The patch of target this binder had to cover poses a mixed problem. One helix offers greasy footholds, but it sets them among arginines and glutamines that would rather meet water or an opposite charge. Beside it run loops whose exposed backbone wants hydrogen-bonding partners. A binder therefore needs oily side chains in the right places and polar ones close by, without confusing the two.

The target is a GIY-YIG domain-containing protein from Pseudomonadota, a domain family best known for DNA-cutting enzymes. Every structure and effect described here was computed by a structural model; they are likely, but none has been tested in the laboratory.

Target sequence: MNIDIEGHEYLCYVPSPWAGTGQDPLEWFRENFLRFAYSQKHILDHAVPYELGDGPNRGGVYFLVAEEKIVYVGKANSVQARLIQHWRDRKLFSYYWCFGGMPELFVEDIETFYIYYLEPELNEKRPLVNESFVKAYVQKAKTEELFHV

Starting binder, a 90-residue minibinder: QSQFSKILAKIVEQMSDESFDELIQAMDNQAGTPDDDAQYLANFLVQAAAAPNGEVPKELVKELLEELKKDPNLKDYEGVRKKVLKALNS

In silico complex, binder last:
């Protein structure tokens, strides 16, 4: 179950899937990633204007928006802090959105998925993709087979 | 935008690169659940108050302290206030 924190979505911990199955939490998350995937349309529809100091003091994956396009994807232990750094570095964006609440182990894979899915112009380097599920999900996202909306 | 975020913005606009990096590191180290948000902001405020040579105006630190006082999740406001005031005077 996701909760809304200042217009951003955070996954509530759902203890029964891990506790009841004996499954490795990382493998469980990879198998169930689709339940928490957000389309480009969803992100753009929910992006909010950025003012210095905004953002949750929580970890997650975040999106910087300029001219109605997602121009940067990142991850942070504190989205609030990271947005301040981007402001100081003079990165050009006017809206942002983020989501979190997943275990830290998954944050890098999710960031990598969005970098390949969205190809944001300000991400100058692409991470290596060693996980086959990321490649499969990117392909499904680009053919719109991944998202239910 | 919250009053807290507005005051935070004023503080970060005036900080040196060194104090700014220390602040960002502290925010990264304290990121947590909603129950921890008040303590996170308190720790941030102590570090901002300790910024050298009037780099962060005392009035902005005091304004931020007043906003923190309003936070219902902060369990020991007076302890934080004492730490902040000591840092401002050291």
């Amino acid at each position: 179950m996701n909760i809304d924190i200042e217009g951003h979505e955070y996954l509530c911990y759902v203890p029964s899937p891990w506790a009841g199955t004996g499954q490795d939490p990382l493998e469980w998350f990879r198998e169930n990633f689709l339940r928490f995937a957000y389309s480009q349309k969803h992100i753009l529809d929910h992006a909010v204007p950025y003012e210095l100091g905004d953002g949750p003091n929580r970890g997650g994956v975040y999106f910087l928006v300029a001219e109605e396009k997602i121009v940067y994807v990142g991850k942070a232990n504190s989205v609030q802090a990271r947005l301040i750094q981007h402001w100081r570095d003079r990165k050009l964006f006017s809206y942002y959105w983020c989501f979190g609440g997943m275990p830290e182990l998954f944050v890098e894979d999710i960031e990598t998925f969005y970098i390949y899915y969205l190809e944001p112009e300000l991400n100058e380097k692409r991470p290596l993709v060693n996980e086959s599920f990321v490649k499969a999900y990117v392909q499904k996202a680009k053919t719109e087979e991944l998202f239910h909306v | 935008q919250s009053q807290f975020s507005k005051i935070l913005a004023k503080i970060v606009e005036q900080m040196s690169d060194e104090s700014f990096d220390e602040l960002i590191q502290a925010m990264d180290n304290q990121a947590g659940t909603p129950d921890d948000d008040a303590q996170y902001l308190a720790n941030f405020l102590v570090q901002a108050a300790a910024a050298p040579n009037g780099e962060v105006p005392k009035e902005l630190v005091k304004e931020l302290l007043e906003e923190l006082k309003k936070d219902p999740n902060l369990k020991d406001y007076e302890g934080v206030r004492k730490k902040v005031l000591k840092a401002l005077n050291s």

In the starting model, the binder's first two helices lay along the target helix that carries Gln80, Ala81, Ile84, Gln85, Trp87 and Arg88. Its N-terminus reached the loop around Glu51 to Gly53, and its third helix met Asn57 and Arg58. Replacements were tried on the reference, meaning the best design so far. A mutant became the new reference only if it was predicted to be better.

## Mutant 1: Leu8Lys

Versus the reference, the Leu8Lys mutant was probably an equally good binder, so the reference stayed. Leu8, on the binder's first helix, had rested against the target's Gln80 and Ile84. Lys8 left both and made only light contact with Leu52 and Gly53. Nearby, the binder's Gln1 lost its hydrogen bonds to the loop, while Met27 gained contact with Ile84. These losses and gains may roughly have cancelled out.

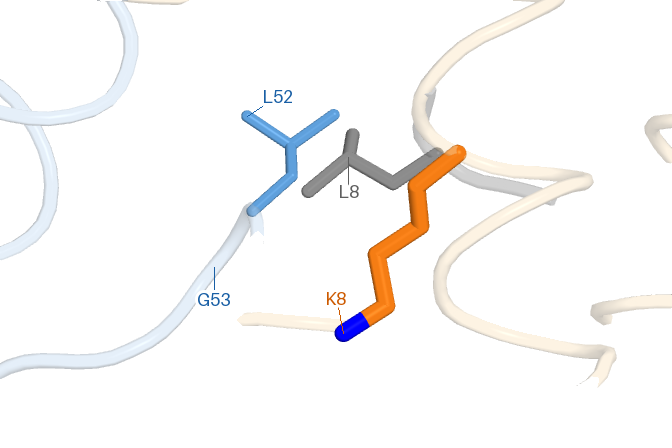
Leu8Lys on the binder, with the target's Leu52 and Gly53. In every panel, a dashed line is a polar contact in that particular model; the description keeps to bonds found in a majority of the models.

## Mutant 2: Met15Arg

Met15Arg was worth a look, because it was predicted to impair binding to the target, and severely. Met15 sits in the loop between the binder's first two helices, where it only grazed the target's Arg88. The model found no reliable placement for the mutant, so there are no new contacts to read. One plausible reason is that a positive charge was brought close to another one. The reference was unchanged.

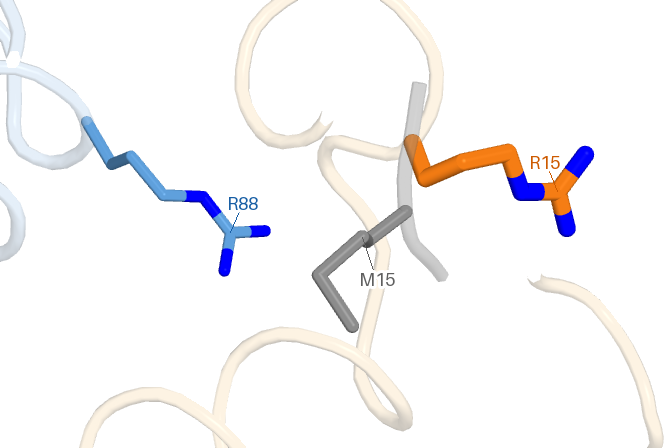
Met15Arg on the binder, with the target's Arg88.

## Mutant 3: Met15Asp

The predicted outcome of Met15Asp was a large loss of binding to the target. This replacement put a negative charge at the same loop position, where it might have been expected to suit Arg88. Again the model could not place the mutant with confidence. Since both charges failed, repulsion from Arg88 cannot be the whole story; more likely, this spot needs an uncharged, greasy side chain. The reference stayed.

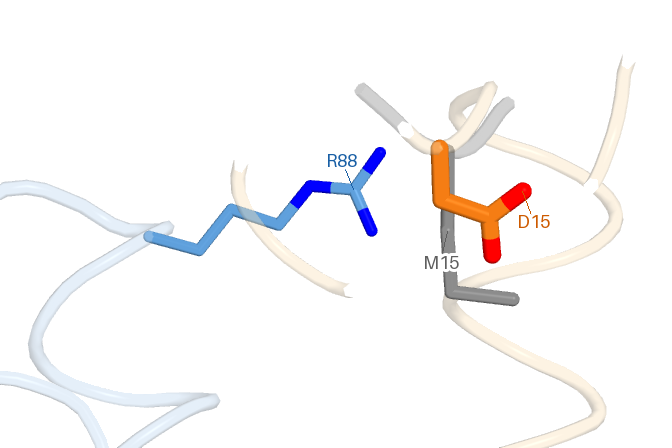
Met15Asp on the binder, with the target's Arg88.

## Mutant 4: Ile24Ala

Versus the reference, the Ile24Ala mutant was probably the weaker binder, by a plain margin. Ile24, on the binder's second helix, had nestled against the target's Ala81, Ile84 and Gln85. Alanine is still nonpolar but much smaller, so it probably left part of that greasy contact unfilled. The mutant had no trustworthy modelled pose to confirm this, and the reference was kept.

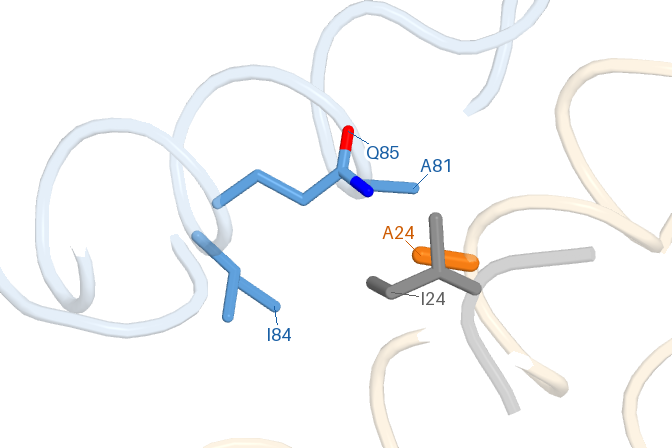
Ile24Ala on the binder, with the target's Ala81, Ile84 and Gln85.

## Mutant 5: Phe20Lys

Phe20Lys was worth a look, because it was predicted to impair binding to the target by a wide margin. Phe20, also on the second helix, had covered the target's Ile84, Gln85 and Arg88. Lysine gave up the large aromatic surface and brought a positive charge towards Arg88, either of which could plausibly hurt. No dependable pose emerged, and the reference did not change.

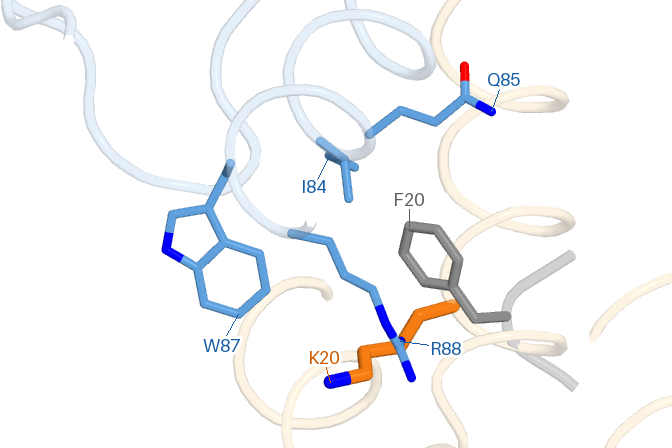
Phe20Lys on the binder, with the target's Ile84, Gln85, Trp87 and Arg88.

## Mutant 6: Leu8Tyr

The predicted outcome of Leu8Tyr was a large loss of binding to the target. This was the position where lysine had made no real difference. Leu8 had touched Gln80 and Ile84, and the tyrosine version could not be placed reliably. The bulk of a rigid aromatic ring may have been the trouble, since a long, flexible side chain was tolerated here. The reference stayed.

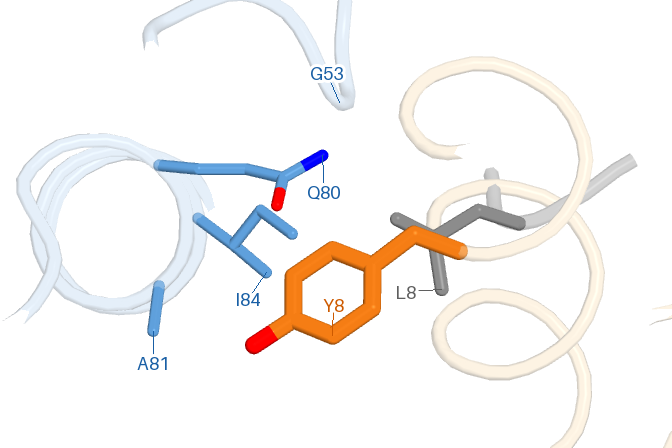
Leu8Tyr on the binder, with the target's Gly53, Gln80, Ala81 and Ile84.

## Mutant 7: Tyr40Met

Versus the reference, the Tyr40Met mutant was probably the stronger binder, and it became the new reference. Tyr40, on the binder's third helix, had lain against the target's Asn57 and hydrogen-bonded to it. Met40 lost that bond and kept only a light touch on Asn57. The listed contacts therefore do not explain the predicted gain. At most, they suggest that the tyrosine's hydrogen bond was worth little.

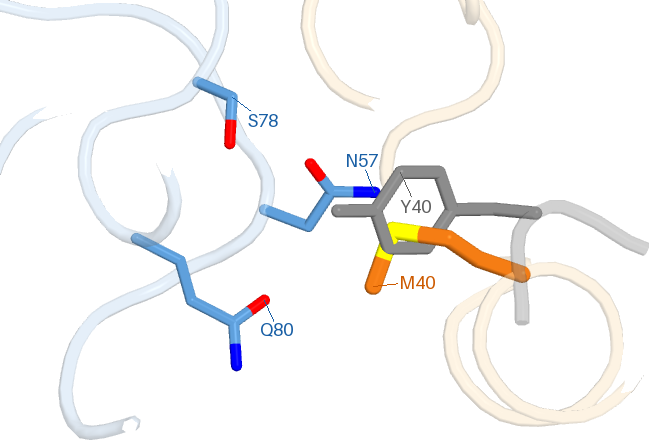
Tyr40Met on the binder, with the target's Asn57, Ser78 and Gln80.

## Mutant 8: Met27Asp

Met27Asp was worth a look, because it was predicted to impair binding to the target, again by a wide margin. Met27, on the second helix, had sat against the target's Gln80 and Ala81. Aspartate is shorter and charged, so it probably could not replace that nonpolar contact. The model gave no confident arrangement for the mutant, and the reference, now carrying Met40, was retained.

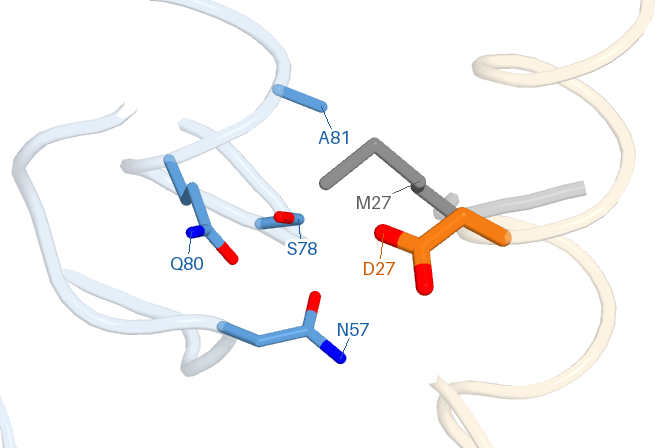
Met27Asp on the binder, with the target's Asn57, Ser78, Gln80 and Ala81.

## Mutant 9: Gln1Met

The predicted outcome of Gln1Met was a gain in binding to the target, and the replacement was carried forward. Gln1, at the binder's N-terminal end, had touched Glu51 and Asp54 and hydrogen-bonded to Asp54 and to the backbone of Leu52. Met1 did little more than brush Glu51.

The whole pose shifted, however. The binder's Ser2 now hydrogen-bonded to Glu51 through both its backbone and its side chain, and the side chain of Ser5 moved from the backbone of Gly53 to that of Leu52. These neighbouring bonds may have made up for what Gln1 lost.

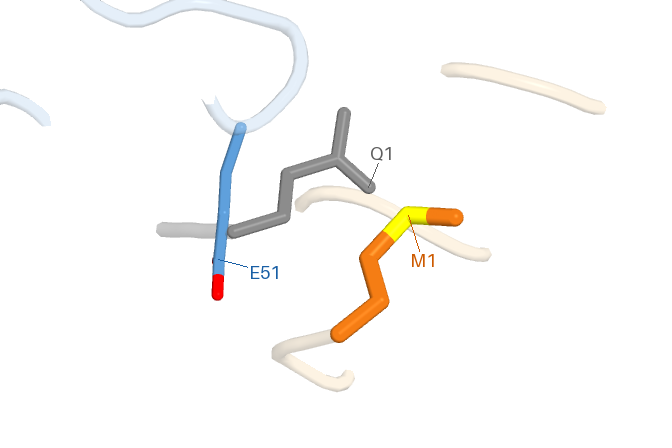
Gln1Met on the binder, with the target's Glu51.

## Mutant 10: Val12Pro

Versus the reference, the Val12Pro mutant was probably the weaker binder, and by a large margin. In the shifted pose, Val12 on the first helix rested against the target's Ile84, Trp87 and Arg88. Pro12 kept Trp87 and gained a backbone hydrogen bond to Arg88, so the contacts alone do not account for such a drop. Proline commonly disrupts helices, which is the likelier cause. The reference stayed.

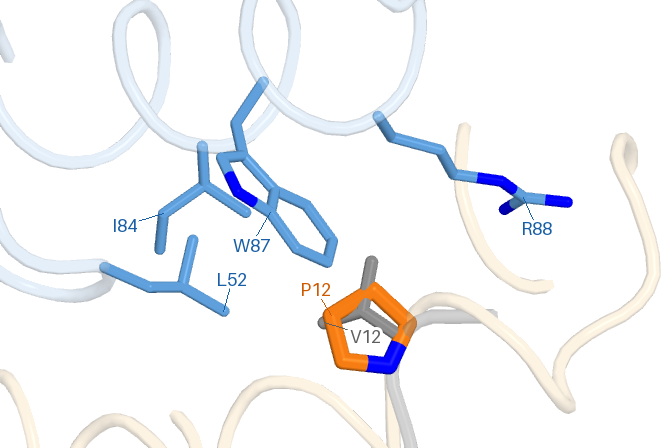
Val12Pro on the binder, with the target's Leu52, Ile84, Trp87 and Arg88.

## Mutant 11: Ile24Trp

Ile24Trp was worth a look, because it was predicted to impair binding to the target, though not drastically. Ile24 had been touching Ala81 and Gln85. Trp24 held both and added Arg82, while the binder's Met27 lost its contact with Gln80. More contact at one position did not mean better predicted binding. Tryptophan's bulk may have disturbed its surroundings, and the reference was kept.

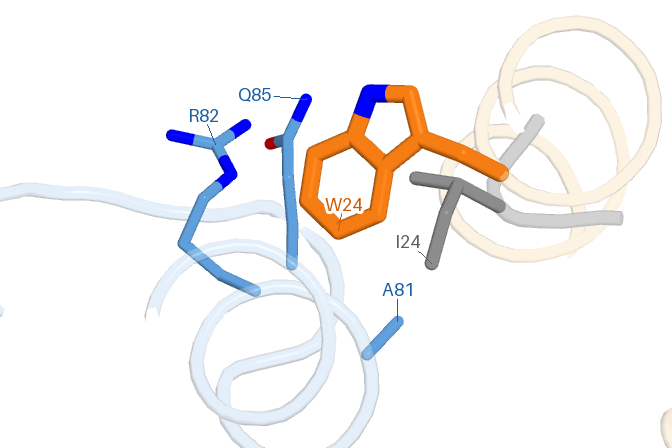
Ile24Trp on the binder, with the target's Ala81, Arg82 and Gln85.

## Mutant 12: Lys70His

The predicted outcome of Lys70His was no real change in binding to the target. Lys70, on the binder's fourth helix, had only grazed the target's own Met1, and His70 held no steady contact at all. With so little at stake at this edge, a flat result is unsurprising. The reference was unchanged.

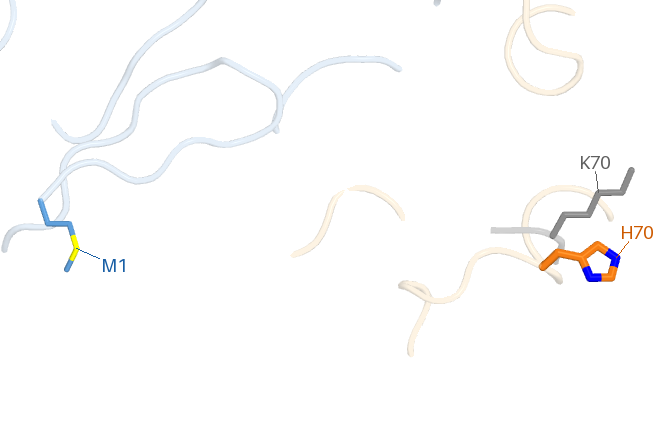
Lys70His on the binder, with the target's Met1.

## Mutant 13: Val12Lys

Versus the reference, the Val12Lys mutant was probably a much weaker binder. Val12 had been in contact with Ile84, Trp87 and Arg88 of the target. Lysine put a positive charge into that partly greasy spot, near an arginine, which probably suited neither neighbour. No reliable pose was found, and the reference remained.

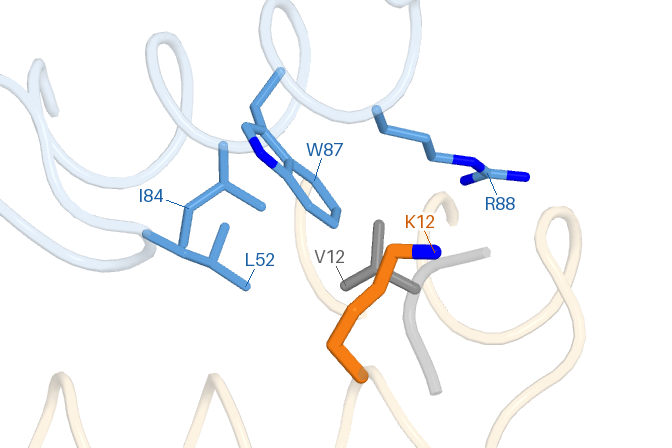
Val12Lys on the binder, with the target's Leu52, Ile84, Trp87 and Arg88.

## Mutant 14: Phe4Ile

Phe4Ile was worth a look, because it was not predicted to move binding to the target in any real way. Phe4, near the start of the first helix, had leaned on the target's Met1. Ile4 lost that contact, and the binder's Leu41 let go of Gln80. Neither contact seems to have mattered much to the prediction. The reference stayed.

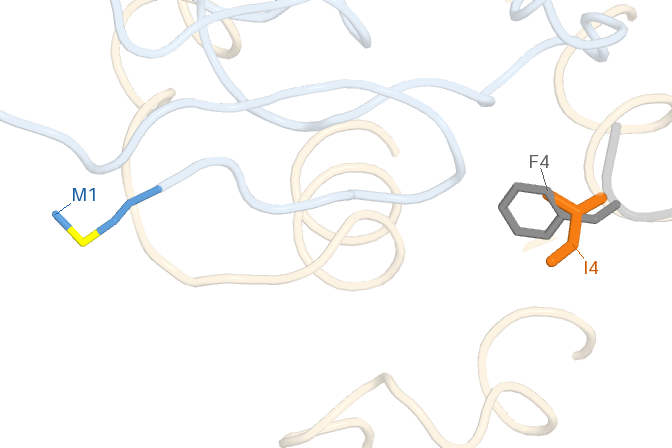
Phe4Ile on the binder, with the target's Met1.

## Mutant 15: Met27Leu

The predicted outcome of Met27Leu was a gain in binding to the target, so this mutant became the reference. Met27 had rested against Gln80, Ala81 and Ile84, whereas Leu27 only skimmed Ser78 and Ala81. Elsewhere, the side chain of the binder's Asp28 gained hydrogen bonds to the backbone of Asn77 and Ser78, and Val12 gained one from its own backbone to Arg88. Those new bonds may explain the improvement better than the leucine's own contacts do.

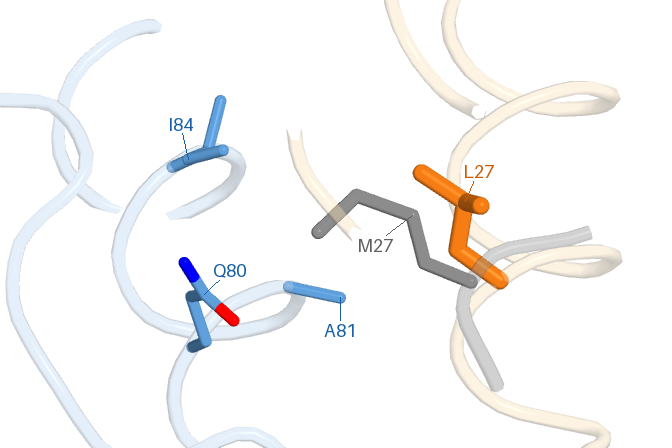
Met27Leu on the binder, with the target's Gln80, Ala81 and Ile84.

## Mutant 16: Phe20Lys

Versus the reference, the Phe20Lys mutant was probably a far weaker binder. This was the same replacement as before, now made alongside Met1, Leu27 and Met40. Phe20 still covered Ile84, Gln85 and Arg88, and the lysine version again had no dependable pose. The three accepted changes had not removed the apparent need for a large nonpolar side chain here. The reference stayed.

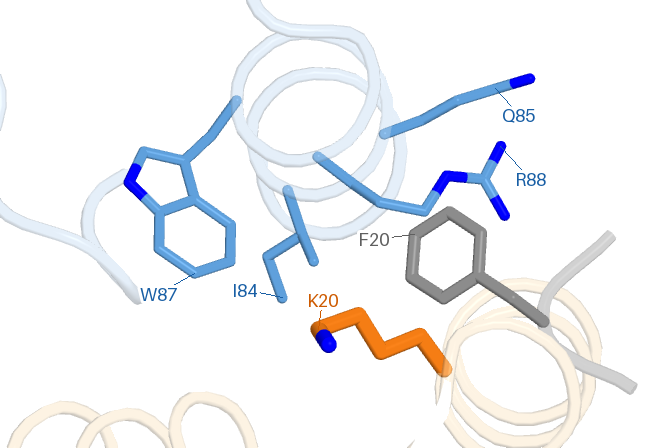
Phe20Lys on the improved binder, with the target's Ile84, Gln85, Trp87 and Arg88.

## Mutant 17: Ser2Asn

Ser2Asn was worth a look, because it was not predicted to shift binding to the target noticeably. Ser2, beside the N-terminus, had made a backbone hydrogen bond to Glu51. Asn2 lost it and kept only a slight contact, while the binder's Ile24 regained Ala81. The two small changes may have offset each other, and the reference was left as it was.

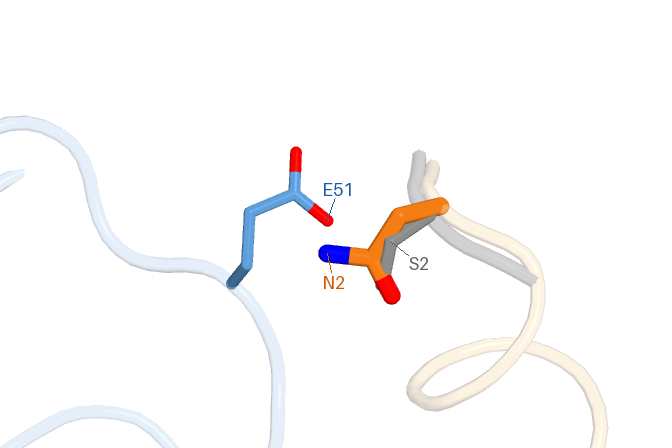
Ser2Asn on the binder, with the target's Glu51.

## The final design

The best design carried three replacements, Gln1Met, Met27Leu and Tyr40Met, and was predicted to bind far better than the starting binder.

Final binder: MSQFSKILAKIVEQMSDESFDELIQALDNQAGTPDDDAQMLANFLVQAAAAPNGEVPKELVKELLEELKKDPNLKDYEGVRKKVLKALNS

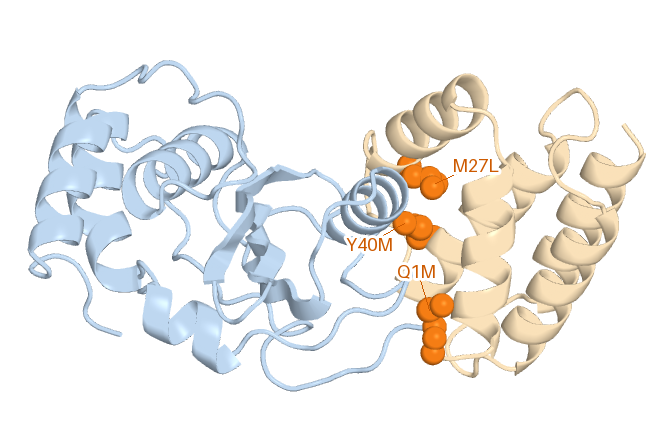
The whole final complex, with the target in pale blue, the binder in pale orange and the side chains that differ from the start as orange spheres.

## What this target wants from a binder

The predictions favor a nonpolar core against the target helix. Phe20, over Ile84, Gln85 and Arg88, should stay large and greasy; lysine failed there in two backgrounds. Position 24 favors isoleucine, as both the smaller alanine and the larger tryptophan did worse. Val12, beside Trp87 and Arg88, tolerated neither lysine nor proline. Position 27 favored leucine over methionine and strongly disfavored aspartate. In the loop, Met15 should not become charged, whichever the sign.

Position 8 is more forgiving, but not of everything: lysine was neutral and tyrosine costly. Methionine was favored at positions 1 and 40 even though each replacement gave up hydrogen bonds, so a visible polar contact is not proof of its value. Positions 2, 4 and 70 looked insensitive to the single replacement tried at each.

Around the core, the final model placed acids near the target's arginines: Asp17 with Arg88, Glu13 with Arg90, and Asp28 with Arg82. Asp28 and Asp37 also reached the loop backbone at Asn77, Ser78 and Asn57. None of these acids was replaced, so keeping them is sensible but untested advice. What the predictions most clearly disfavor is a charge in the greasy core, a proline within the first helix, or extra bulk added simply to gain contacts.